The target is an ArsR family transcription regulator from Lactobacillaceae.

Target sequence: MANFQQSETALIESATLINIFAEKIRRQIIIALGNSDNGLNVTDITALVNISRPAVSHHLRLMREAGVIDMRSNGVEHIYFLTLTAPLQQLQATFATLTADNAPLSQS

Starting minibinder sequence: SEEEERDKFTLRLLREQRDFAKMMLKIFADVDKPPYAKVFKDNKDILKELTKTQKEALPIIERLIEELEKKLA

All structures and effects on binding described here come from computation, not from measurement.

## E56R in helix 3

The E56R substitution is predicted to be harmless, scoring level with the starting design. The binder's glutamate only grazes target T99, and the arginine does the same. Reversing the charge probably matters little because the side chain lies at the margin of the interface, beside an uncharged residue. The starting design remains the baseline, the best design so far, from which each mutant is made.

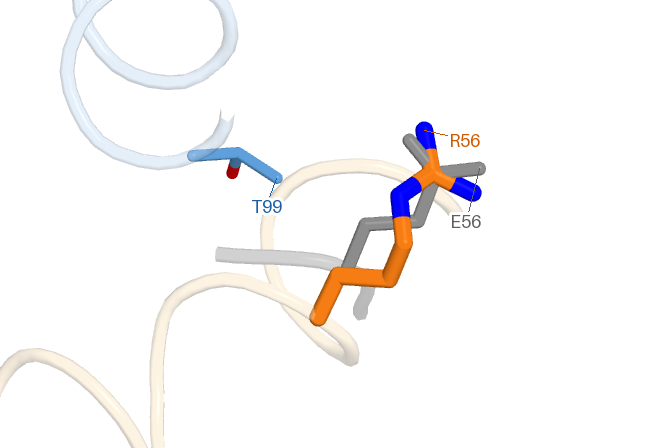
E56R beside target T99, with the old side chain in gray, the new one in orange and the target in blue. Only one of the repeated predictions is pictured each time, with dashes for its possible hydrogen bonds; the discussion ignores those that don't recur across predictions.

## Q54M in helix 3

With Q54M, predicted affinity increases. Both glutamine and methionine rest against target F95, so the partner stays the same while the chemistry changes. Methionine offers similar reach without a polar amide, which is costly to shield from water, and this plausibly makes it a better neighbor for an aromatic ring. Q54M joins the baseline.

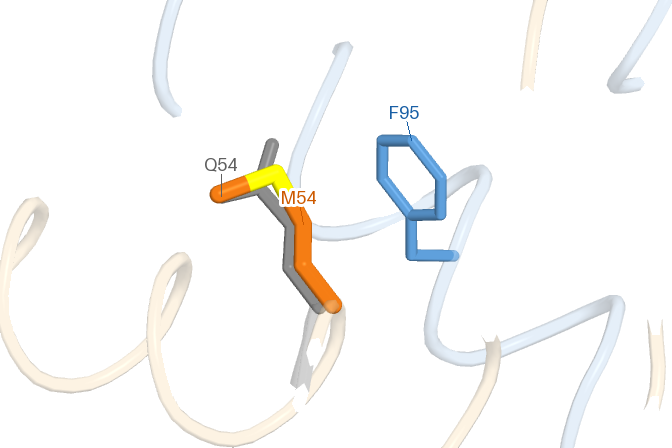
Q54M with target F95.

## L64K in helix 3

The L64K mutant scores about the same as the baseline and is not kept. Leucine contacts target F4 and N102, whereas lysine lies against target L105. Binder R63 also loses its hydrogen bond to the backbone of target N102. These contacts near the ends of the target chain appear either minor or replaceable.

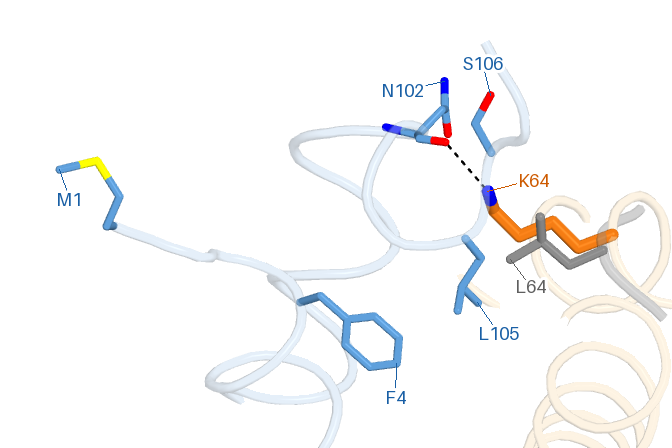
L64K among target M1, F4, N102, L105 and S106.

## L50Y in helix 3

L50Y produces a large predicted loss. Leucine sits against target L91, Q92 and F95, and tyrosine keeps these partners while adding L88. Nearby, binder T53 trades its packing against target Q92 for a hydrogen bond. The contacts alone do not account for so large a drop. One possibility is that a rigid, bulky ring with a polar hydroxyl fits poorly in this largely hydrophobic site. The baseline retains leucine.

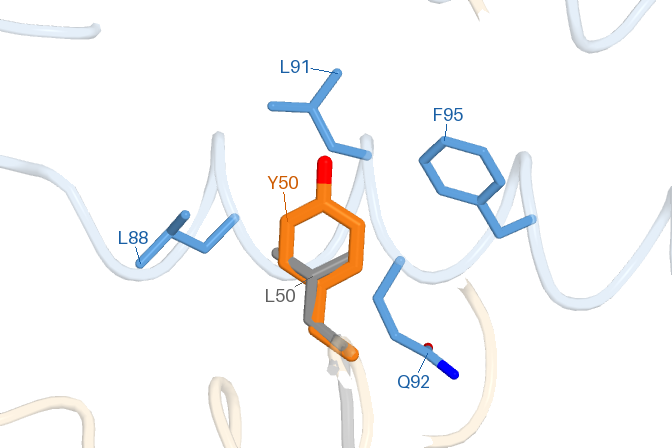
L50Y with target L88, L91, Q92 and F95.

## Q17H in helix 1

Q17H is predicted to be helpful. Glutamine touches target L11, I18 and F95 and forms a hydrogen bond with target S14. Histidine preserves the hydrophobic contacts but gives up that bond, while binder T10 gains one to target E8. The flat imidazole ring may fit its nonpolar surroundings better than a flexible amide, although the new bond elsewhere could also contribute. The baseline now carries Q17H and Q54M.

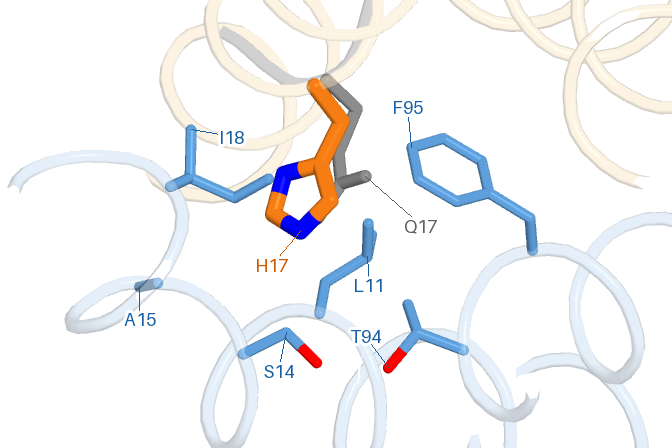
Q17H among target L11, S14, A15, I18, T94 and F95.

## E49N in helix 3

Predicted affinity is essentially unchanged by E49N. The shorter, neutral asparagine meets target Q92 just as glutamate does. Around it, binder I46 shifts its contact from target Q92 to T85, and binder N43 no longer nestles against that threonine. The negative charge at position 49 seems dispensable, but removing it brings no advantage, and the baseline stands.

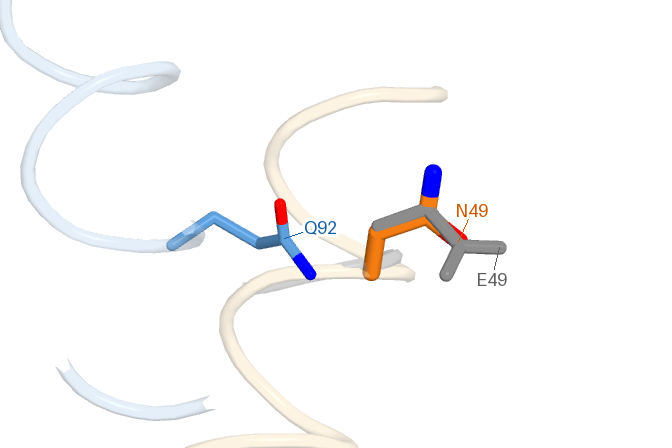
E49N next to target Q92.

## E49S in helix 3

E49S also scores level with the baseline and is set aside. Even the small serine stays in contact with target Q92. Taken with the asparagine mutant, this suggests that the position accepts polar side chains of quite different lengths.

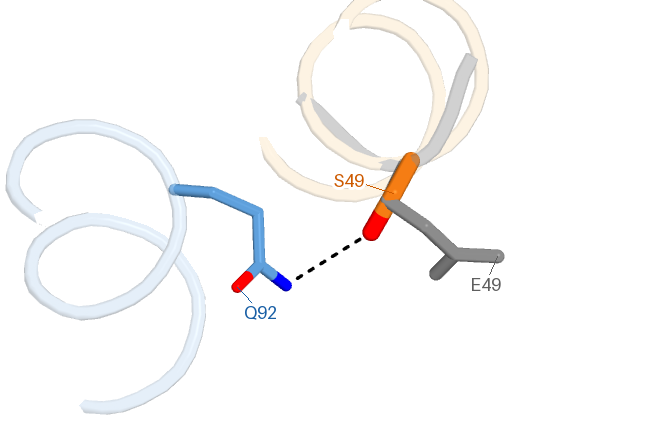
E49S next to target Q92.

## A57S in helix 3

By the model, the A57S mutant is about as likely to bind as the baseline. Serine retains alanine's contact with target F95 and adds hydrogen bonds to that residue's backbone and to target T99. The new bonds may only repay the cost of taking the hydroxyl out of water. Alanine stays.

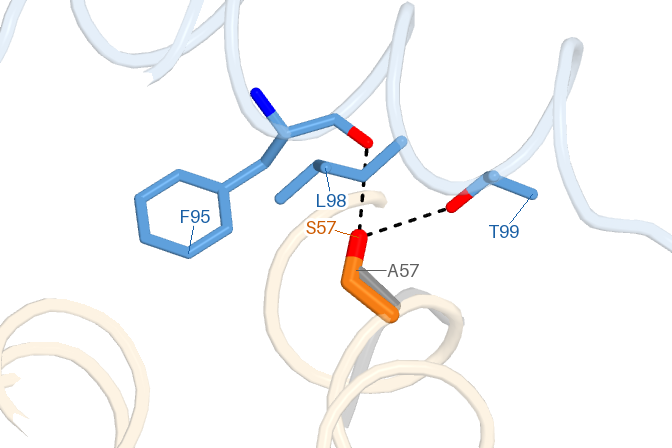
A57S with target F95, L98 and T99.

## L50M in helix 3

L50M is predicted to be harmless. Like leucine, methionine touches target L91 and Q92, but it reaches L88 in place of F95. A flexible, nonpolar chain can presumably adapt to a space that accommodates tyrosine poorly. With no predicted gain, the substitution is not carried forward.

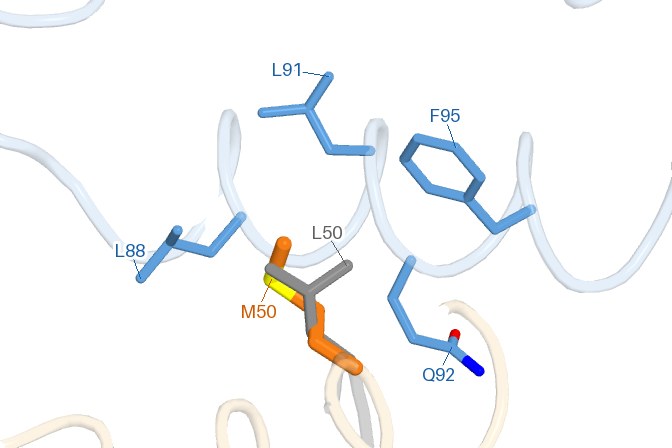
L50M with target L88, L91, Q92 and F95.

## I46F in helix 3

I46F brings neither a predicted gain nor a loss. Phenylalanine meets the same target residues as isoleucine: L88, Q89 and Q92. Elsewhere, binder T53 gains a hydrogen bond to target Q92, while binder L50 loses contact with target L91 and F95. There appears to be room for a ring here, though any benefit may be offset by looser packing one helical turn away. The baseline keeps isoleucine.

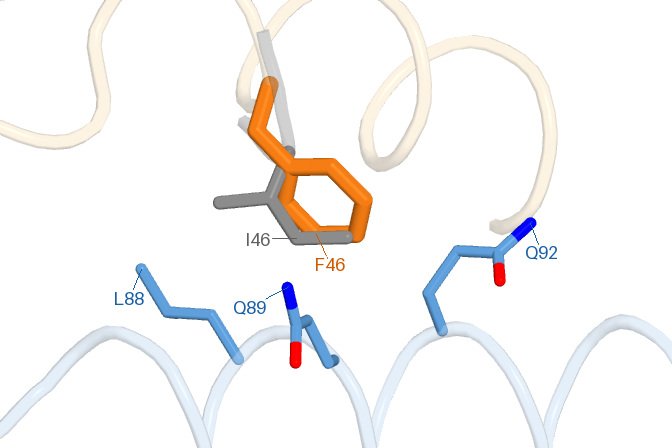
I46F with target L88, Q89 and Q92.

## V39I in helix 2

The V39I mutant scores on a par with the baseline and is not adopted. Valine makes only glancing contact with target I30, I31, G34, N35, L82 and L84. Isoleucine, larger by one carbon, settles against I31 and G34, but the hydrogen bond between binder T10 and target E8 disappears. The closer fit is apparently either worth little or balanced by that loss.

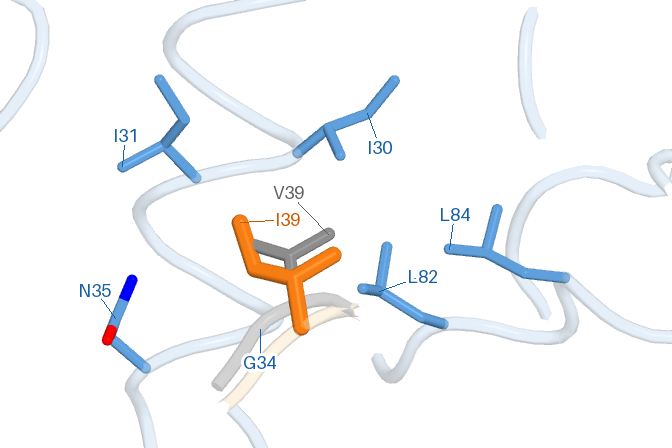
V39I among target I30, I31, G34, N35, L82 and L84.

## A57H in helix 3

With A57H, predicted affinity decreases. Alanine touches only target F95, whereas histidine also reaches A96 and T99 and forms a hydrogen bond to the F95 backbone. However, binder L50 loses contact with target F95, binder R6 loses its salt bridge to target E8, and binder T53 switches from packing to hydrogen bonding with target Q92. Since serine is tolerated, size is the likely problem: the ring may disturb how the helices sit together. The substitution is rejected.

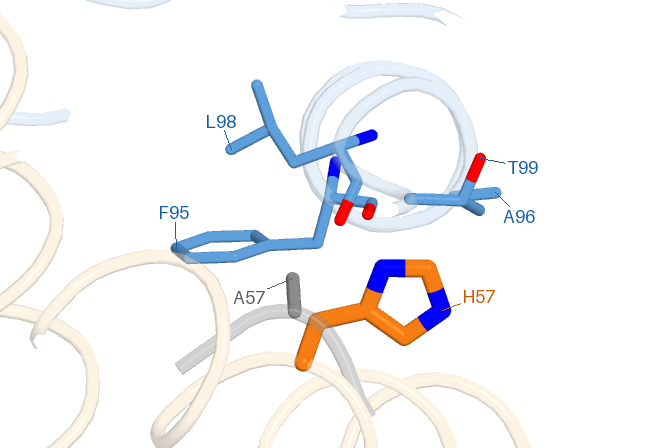
A57H with target F95, A96, L98 and T99.

## Y36F in helix 2

Y36F leaves predicted affinity about where it was. Either ring lies against target I31, which suggests that the tyrosine hydroxyl adds little. The salt bridge from binder R6 to target E8 is lost here too, without a net penalty, so its loss alone is unlikely to explain the A57H result. Tyrosine is retained.

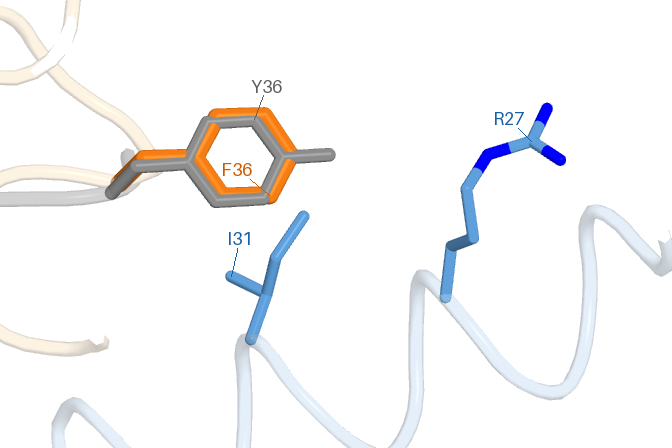
Y36F beside target R27 and I31.

## E56K in helix 3

E56K is predicted to be harmless and does not enter the baseline. Lysine makes fuller contact with target T99 than glutamate does. Meanwhile, binder E49 and T53 lose their packing against target Q92, and T53 forms a hydrogen bond with it instead. As with arginine, a positive charge at this peripheral site seems to make little difference.

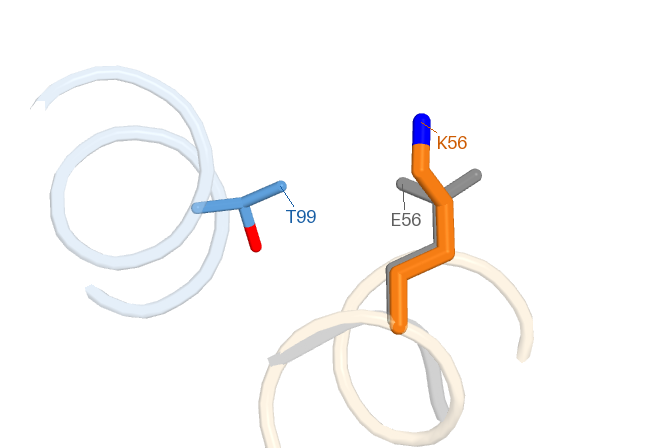
E56K beside target T99.

## I61M in helix 3

The I61M mutant scores neither clearly above nor below the baseline. Isoleucine and methionine both contact target F95 and L98, so this nonpolar patch seems equally well served by a branched or an unbranched hydrophobic chain. Isoleucine remains in place.

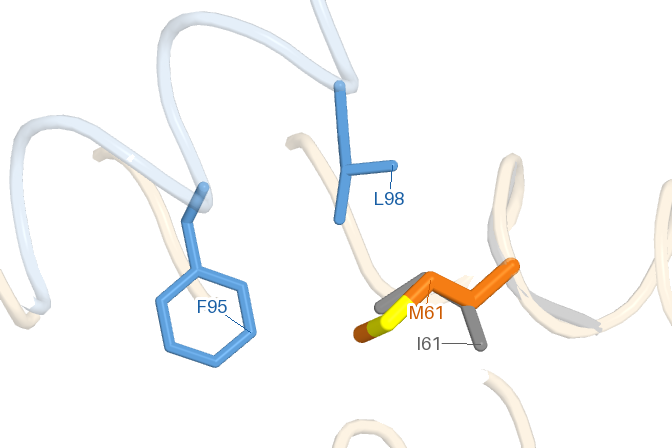
I61M with target F95 and L98.

## V39L in helix 2

V39L has no clear effect on predicted affinity. Leucine turns valine's marginal contacts with target I30, I31 and G34 into closer ones, and binder K38 gains a hydrogen bond to the backbone of target N35. In exchange, binder Y36, F40 and N43 lose packing against target I31, L88 and T85, respectively. The larger side chain appears to redistribute contact without improving the overall fit, and it is not kept.

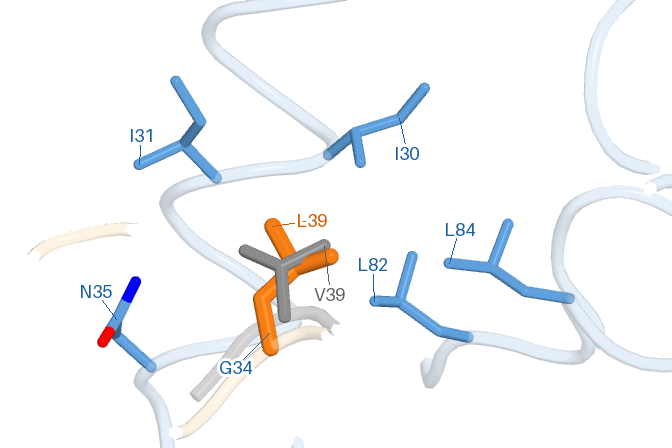
V39L among target I30, I31, G34, N35, L82 and L84.

## Overall design and target preferences

The best design combines Q17H and Q54M, and its computed interface scores far above that of the starting design. The model is confident in how the two proteins fit together.

Final minibinder sequence: SEEEERDKFTLRLLREHRDFAKMMLKIFADVDKPPYAKVFKDNKDILKELTKTMKEALPIIERLIEELEKKLA

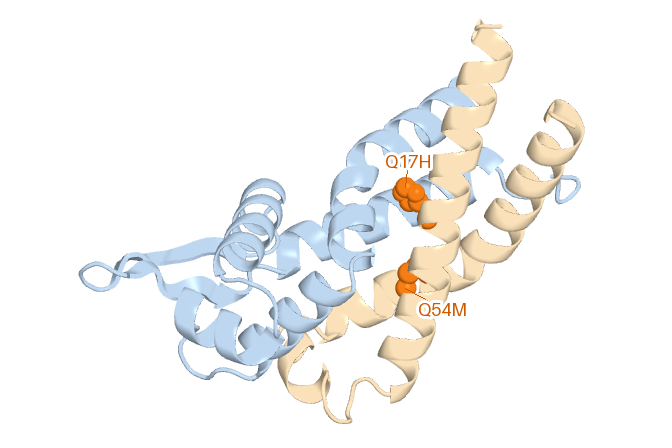
The final complex, with the target in pale blue, the binder in pale orange and the Q17H and Q54M side chains as orange spheres.

The predictions favor a binder that surrounds target F95 with well-fitted, mostly nonpolar side chains. Binder H17, F20 and A21 approach it from helix 1, and L50, T53, M54, A57 and I61 from helix 3. The hydrophobic surface continues where binder F9, L13 and L14 cover target L11 and I12, and where binder Y36, F40 and I46 cover target I31, L84 and L88. For positions never varied, these roles rest on the modelled structure alone.

Near target F95, the favored choices are methionine over glutamine at binder position 54, histidine over glutamine at 17, leucine or methionine at 50, a small residue at 57, and isoleucine or methionine at 61. Further out, positions 36, 39 and 46 tolerate the hydrophobic alternatives tried, while 49 and 56 accept polar residues of differing length or charge. The predictions argue against bulky rings at 50 and 57, especially tyrosine at 50, and against adding a contact or hydrogen bond without regard to how the surrounding side chains fit.